Refining a minibinder against xanthine phosphoribosyltransferase

The starting design was a helical minibinder of 94 residues, modelled with its third and fourth helices against xanthine phosphoribosyltransferase from Alphaproteobacteria. All structures and changes in binding described here came from computation, not from experiment.

Target: MNKPSTFRETRPVSWQDVHRDSLALAGKLATEGPWHTIAAITRGGMTPAQILAIELGIRHVETIGIASYEGRDQGPPRILKACEGSGEGWLVVDDIVDTGATAEIVRTMLPEACLVAIYVKPDGEPLVDHYVTEIPQDVWIEFPWNQPATKG

Starting design: DDEDSLTKEELEKLADLIVDDPDKFKKKAKKLLKLLFGKKVVDAIIDLMIDKAKKYGKEQIYKKLEQVLNNKFKRASKKTKKEVKKIFKELNKE

Structure prediction before any mutation:
Amino acid sequence: MNKPSTFRETRPVSWQDVHRDSLALAGKLATEGPWHTIAAITRGGMTPAQILAIELGIRHVETIGIASYEGRDQGPPRILKACEGSGEGWLVVDDIVDTGATAEIVRTMLPEACLVAIYVKPDGEPLVDHYVTEIPQDVWIEFPWNQPATKG
Amino acid sequence: DDEDSLTKEELEKLADLIVDDPDKFKKKAKKLLKLLFGKKVVDAIIDLMIDKAKKYGKEQIYKKLEQVLNNKFKRASKKTKKEVKKIFKELNKE
Repeated sequence: MNKPSTFRETRPVSWQDVHRDSLALAGKLATEGPWHTIAAITRGGMTPAQILAIELGIRHVETIGIASYEGRDQGPPRILKACEGSGEGWLVVDDIVDTGATAEIVRTMLPEACLVAIYVKPDGEPLVDHYVTEIPQDVWIEFPWNQPATKG
Repeated sequence: DDEDSLTKEELEKLADLIVDDPDKFKKKAKKLLKLLFGKKVVDAIIDLMIDKAKKYGKEQIYKKLEQVLNNKFKRASKKTKKEVKKIFKELNKE
């Protein structure tokens, strides 16, 4: 459990919460499009992207690799794997958009793509096209994939 | 005197610089790009633009610059717009 000390609250999210909210996001997206490609922002976007791809019938799946150099120490983001094109007809998927730094990079990389997330914080909200729930800026979301790998 | 958008000449100067001398682009454009995108992401944005110019050439990077930079410039504060224009004037003197 890796809670940053600067947050007021930690809010756990279960695998079932992620599944339910990803399905809700799919419902919003089904009335738009057409969509022909999903790109997951690795790693957090991979789970919701898999769910969306199945629900929307999208077979072409890509990844966008964007990393911080030092997890807890704020290094500039670094592009590990980019995608090509304008992004027309693409869904780009993240788990949460916080400050919008990753979203700025995606908007430059694929300016016509539709950027979606399960959760968004106020600083990132203007850069996201669709989301399920807005989370206060000072709340830490503990996703289920951030748990230790050991069983128990 | 179009303070609400970047001119064709300004965008062409950047496109030329990226294609002809990407190291000089990194040095000269970093302050301008920090003003528009912020310090946190500026190096990633620079690398993305250079990569696109290498793969697609001048015409495509010009179109990308026009699309992306003008949108950011139009939304920038009046103070930021003035500083960005000042930097372009310095670039054009070289």

The binder's third helix lay across a largely nonpolar patch. Its K40 and V41 met the target's A101, while A44, I45 and L48 together covered the target's I79, I105, T108 and M109. Farther along, the binder's K52 and K55 formed salt bridges with the target's E84, Y56 hydrogen-bonded to it, and D51 sat near it despite their like charges. From the fourth helix, Q67 touched the target's P111, V68 rested on its T108, and K72 paired with its E104. Each step mutated the working design, the best found so far, and was judged against it.

The first step changed Q to N at position 67, and the variant ranked worse. The binder's glutamine had leaned against the target's P111 from the fourth helix. Asparagine keeps the amide but is one carbon shorter, so reach may have mattered here. The variant could not be placed reliably on the target, which left that explanation untested.

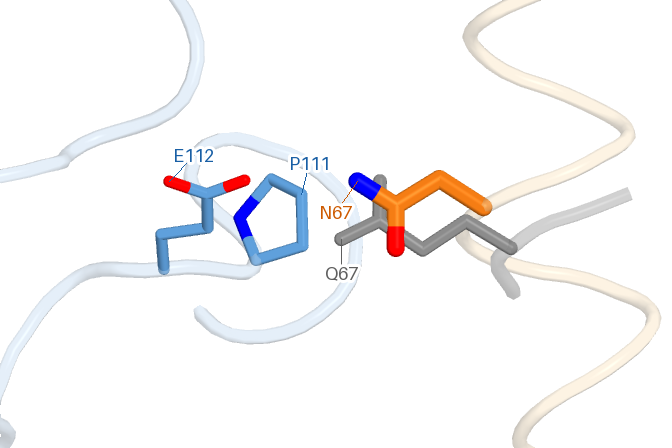
Q to N at binder position 67 near the target's P111 and E112, with the old side chain in gray, the new one in orange and target residues in blue. Here and below, any dashes link polar atoms that lie close in one sampled model; the text counts only contacts that most of the models share.

Changing V to F at position 68 was predicted to impair binding. Valine had offered a compact nonpolar surface to the target's T108. An aromatic ring needs much more room and may not have fitted between the helices, though the modelled complex was too uncertain to show this.

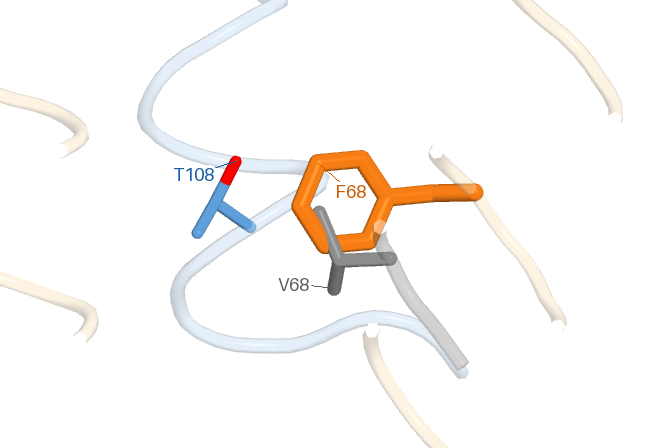
V to F at binder position 68, beside the target's T108.

The next step combined A to E at position 44 with I to D at position 45. It underperformed in silico, with no dependable binding arrangement. The alanine had touched the target's I79 and I105, and the isoleucine its I105 and T108. Burying carboxylates against such a surface costs them their water without supplying a partner charge. That was a plausible cause, but the two mutations could not be judged separately.

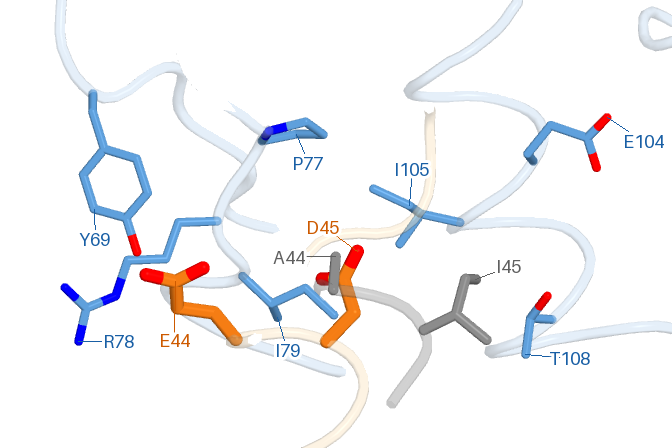
A to E at position 44 and I to D at position 45, laid onto the earlier pose near the target's I79, I105 and T108.

For F to L at position 37, the predicted effect was negative. This phenylalanine, in the loop before the binder's third helix, only grazed the target's E104 and T108, yet with leucine the placement became uncertain. Such light contacts did not explain the result, and the ring may have been supporting the binder's own shape.

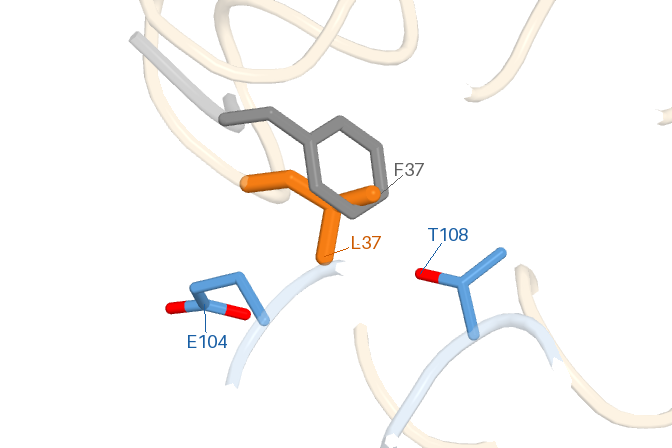
F to L at binder position 37, with the target's E104 and T108.

Replacing V with H at position 41 ranked worse. The valine, early in the third helix, had sat against the target's small A101. Histidine is larger and more polar, and perhaps suited that close nonpolar contact poorly. No trustworthy model of the complex emerged.

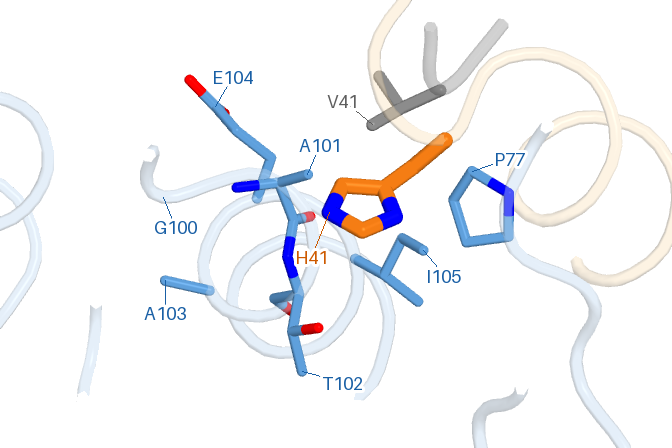
V to H at binder position 41, overlaid on the earlier pose among the target's P77, A101, E104 and I105.

Together, A to F at position 44 and L to D at position 48 were predicted to weaken binding, and the binder's position was left in doubt. Both original residues had touched the target's I79, with the alanine also meeting I105 and the leucine reaching T108 and M109. The ring could have crowded the interface, or the aspartate could have buried a charge in place of a hydrophobic contact. Either or both might have been responsible.

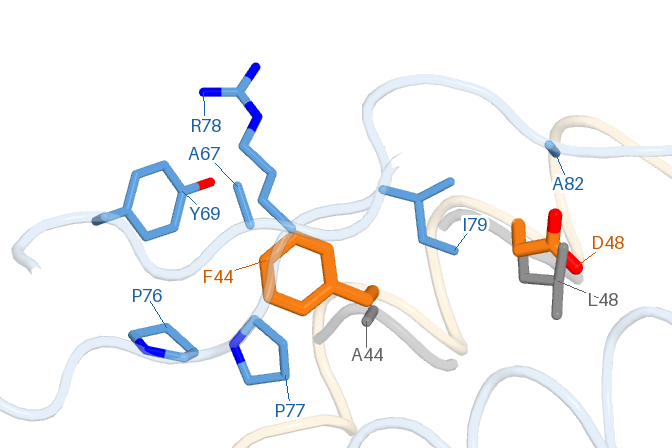
A to F at position 44 and L to D at position 48, superimposed on the earlier pose near the target's P77 and I79.

The change from G to L at position 38 outperformed the starting design in silico. Glycine in this loop had made no lasting contact. Leucine settled against the target's A101 and E104, and its backbone hydrogen-bonded to E104. Nearby, the binder's F37 now rested on E104, while K40 and V41 reached the target's P77. The new side chain probably filled empty space and helped seat the whole loop. This variant became the working design.

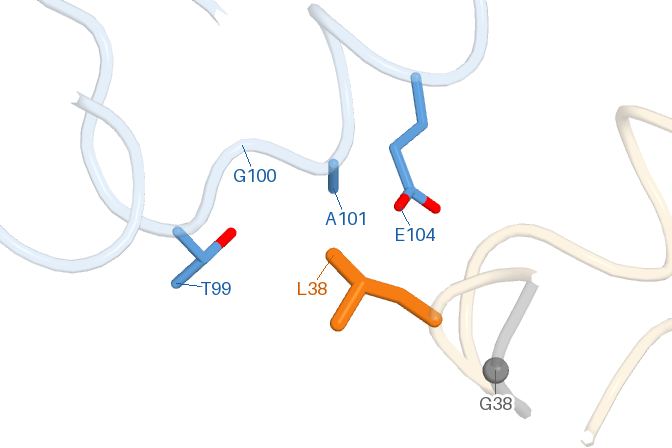
G to L at binder position 38, facing the target's T99, G100, A101 and E104.

Swapping Y for K at position 56 left the ranking about the same. Tyrosine, late in the third helix, had both touched and hydrogen-bonded to the target's E84. Lysine kept the contact but lost the hydrogen bond, and it formed no salt bridge. With the binder's K52 and K55 already nearby, another positive charge may have had little to add. Tyrosine was retained.

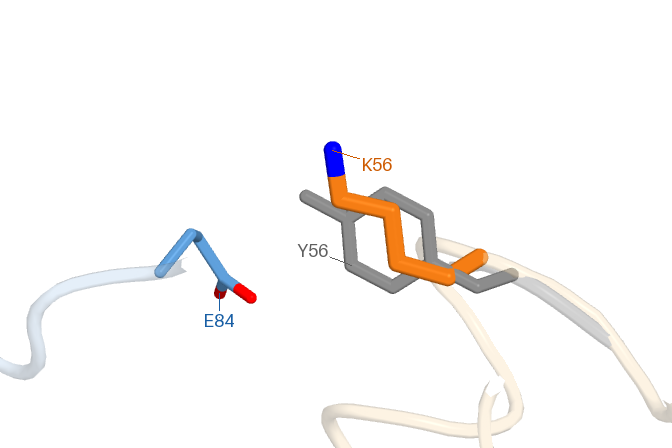
Y to K at binder position 56, next to the target's E84.

The following step paired F to L at position 37 with V to E at position 68, and it ranked far worse, without a credible placement. The phenylalanine had been lying against the target's E104 and the valine against its T108. Leucine at 37 had already fared poorly in the starting design, and glutamate put a charge at a nonpolar contact, but their shares of this large drop were unknown.

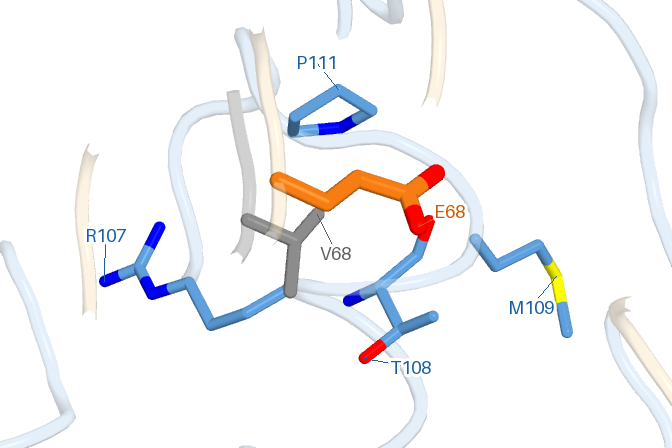
V to E at binder position 68, with the target's R107, T108, M109 and P111.

Introducing E to K at position 66 and Q to K at position 67 was predicted to improve binding. Position 66, in the fourth helix, made no persistent contact before or after. In the working design, Q67 had touched the target's P111 and hydrogen-bonded to its E112, whereas lysine lay against both without that bond. A long side chain fitted the idea that reach mattered at 67, and the added positive charge probably suited this acidic neighborhood. Neither mutation was tested alone, and both were carried forward.

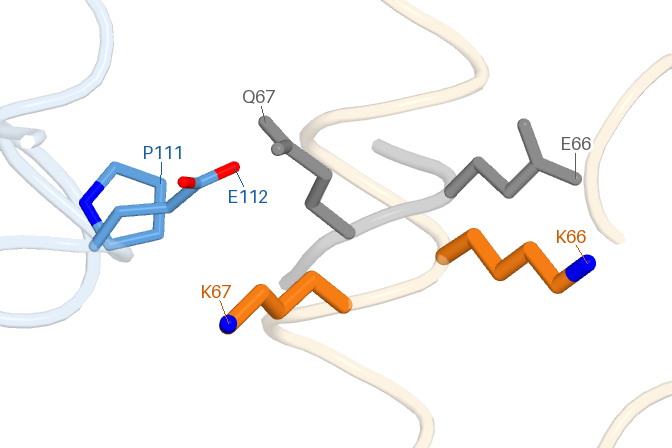
E to K at position 66 and Q to K at position 67, near the target's P111 and E112.

Lengthening D to E at position 47 had a neutral predicted effect. Neither residue engaged the target from this spot on the third helix, and the charge was unchanged. A hydrogen bond from the binder's K52 to the backbone of the target's M109 disappeared at no evident cost. The mutation was not kept.

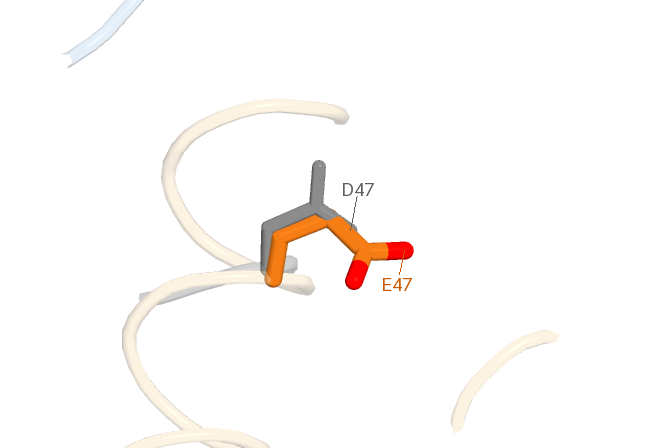
D to E at binder position 47, with no target residue close enough to draw.

With V to L at position 41, the design underperformed by a wide margin in silico. By now the valine was nestled among the target's P77, A101, E104 and I105. Leucine is also hydrophobic, but it is longer and branches farther from the backbone. The complex could no longer be modelled with confidence, suggesting that this site was selective for shape as well as chemistry.

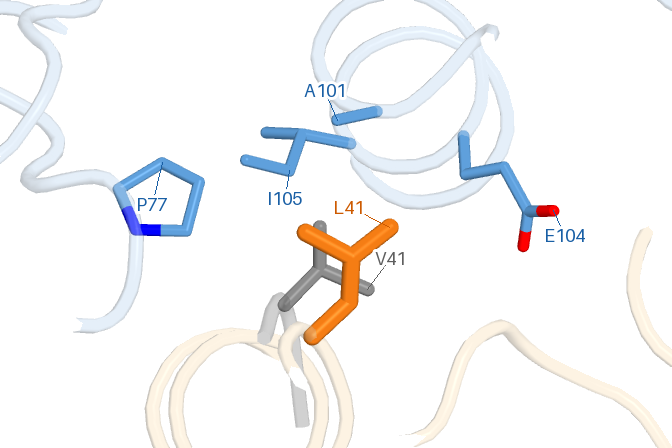
V to L at binder position 41, surrounded by the target's P77, A101, E104 and I105.

Changing L to F at position 38 ranked worse. Phenylalanine preserved the leucine's contacts with the target's A101 and E104, including the backbone hydrogen bond, and extended to T99 and G100. The contacts alone therefore did not account for the decline. The rigid ring may have fitted less comfortably than leucine even while touching more of the target.

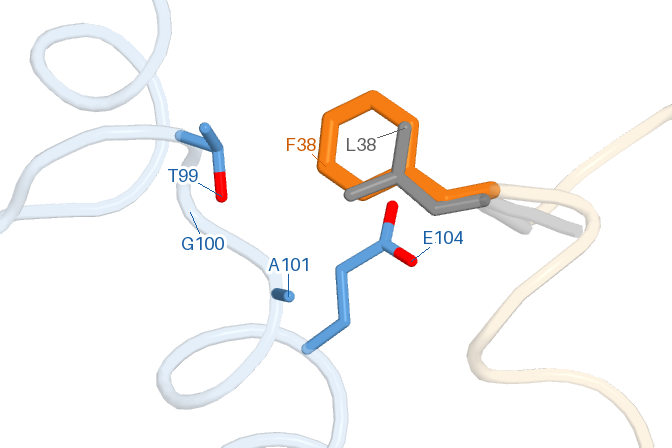
L to F at binder position 38, beside the target's T99, G100, A101 and E104.

The predicted effect of K to L at position 64 was strongly positive. From the fourth helix, lysine had hydrogen-bonded to the backbone of the target's G85. Leucine instead lay against the target's T108 and P111, and the binder's V68 lost its contact with T108. Meanwhile, the binder's K52 took up a hydrogen bond to the G85 backbone, and K67 formed a salt bridge with the target's E112. The gain probably came from covering nonpolar surface while a neighbor took over the polar role. Leucine at 64 joined the working design.

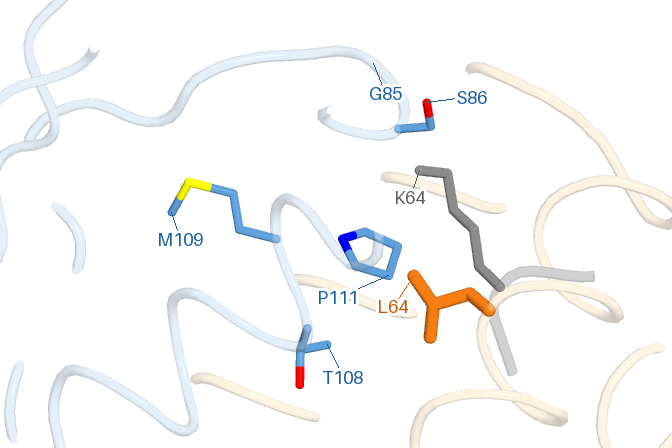
K to L at binder position 64, with the target's G85, T108, M109 and P111.

Replacing D with H at position 21 made no appreciable difference in silico. This binder loop position lay away from the interface, and neither side chain held a contact with the target. The aspartate stayed.

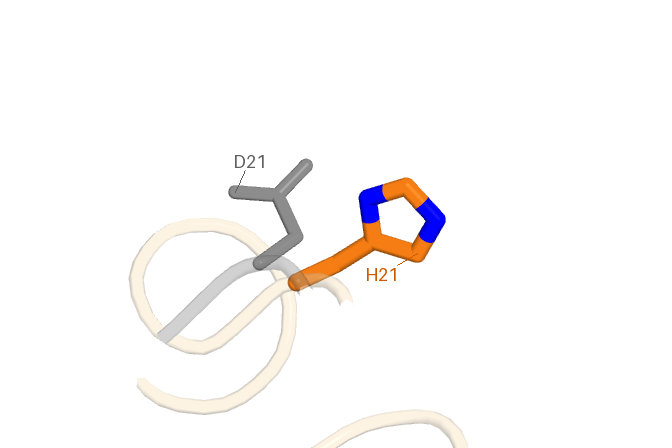
D to H at binder position 21, where no target residue lies near enough to be shown.

A step combining V to A at position 41 with N to R at position 71 was predicted to impair binding. Alanine kept the contact with the target's A101 but gave up P77, E104 and I105. In the fourth helix, where asparagine had been unengaged, arginine hydrogen-bonded to the backbone of the target's P111 but approached the like-charged R107. The binder's L38 and I45 gained contacts with the target's G100 and E104, respectively, while K52 and Y56 lost their bonds to its G85 backbone. An underfilled site and charge repulsion were both possible causes.

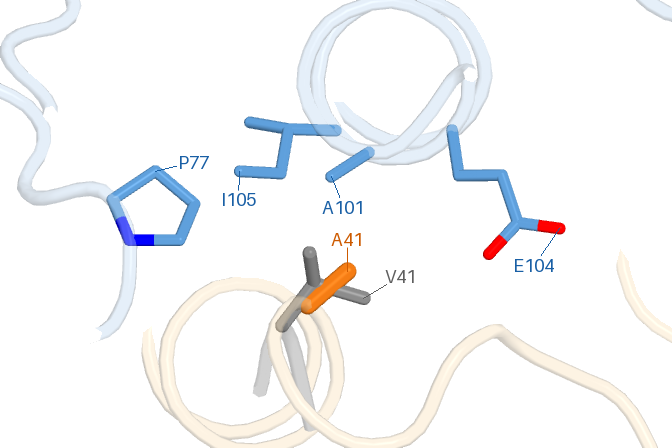
V to A at binder position 41, facing the target's P77, A101, E104 and I105.

Mutating V to Y at position 41 ranked far worse and produced no reliable model of the complex. Tyrosine was probably much too large for the space that valine occupied among the target's P77, A101, E104 and I105. Along with the histidine, leucine and alanine variants, this pointed to a site that valine filled closely.

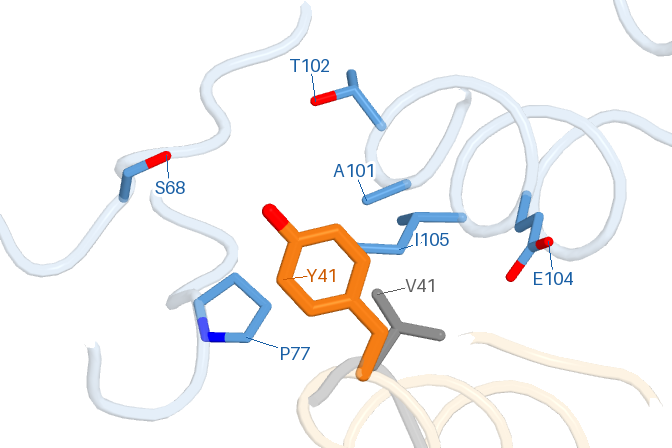
V to Y at binder position 41, with the target's P77, A101, E104 and I105 around it.

The best design overall carried G to L at position 38, K to L at position 64, E to K at position 66 and Q to K at position 67. It ranked far better than the starting design, and its interface was predicted with confidence.

Final design: DDEDSLTKEELEKLADLIVDDPDKFKKKAKKLLKLLFLKKVVDAIIDLMIDKAKKYGKEQIYKLLKKVLNNKFKRASKKTKKEVKKIFKELNKE

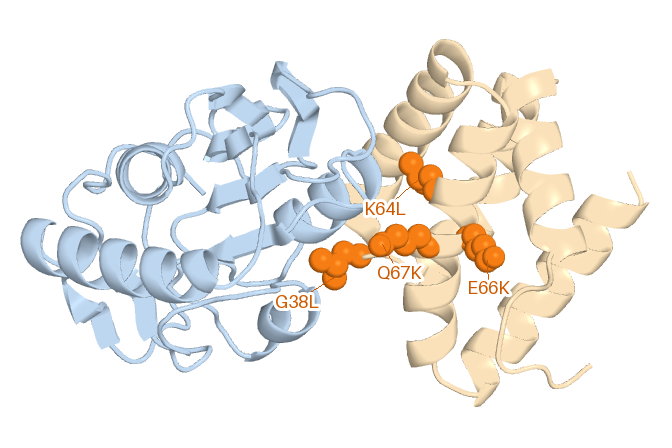
The final complex, with the target in pale blue, the binder in pale orange and the side chains that differ from the start as orange spheres.

Against this target, the predictions favored a closely fitted nonpolar core. The binder's V41 sat among the target's P77, A101, E104 and I105, while A44, I45, L48 and M49 together covered its I79, I105, T108 and M109. Leucine extended that core at both ends, at binder position 38 against the target's A101 and E104, and at 64 against its T108 and P111. Phenylalanine was preferred to leucine at binder position 37.

Around the rim, the models favored lysines and hydrogen-bond donors: the binder's K55 and Y56 at the target's E84, K52 at the backbone of G85 and M109, K67 at E112, and K72 at E104. They argued against enlarging binder position 41, placing phenylalanine at 38 or 68, and shortening 67. On the weaker evidence of paired mutations, they also disfavored acidic residues at 44, 45, 48 and 68, a ring at 44, alanine at 41, and a positive charge beside the target's R107.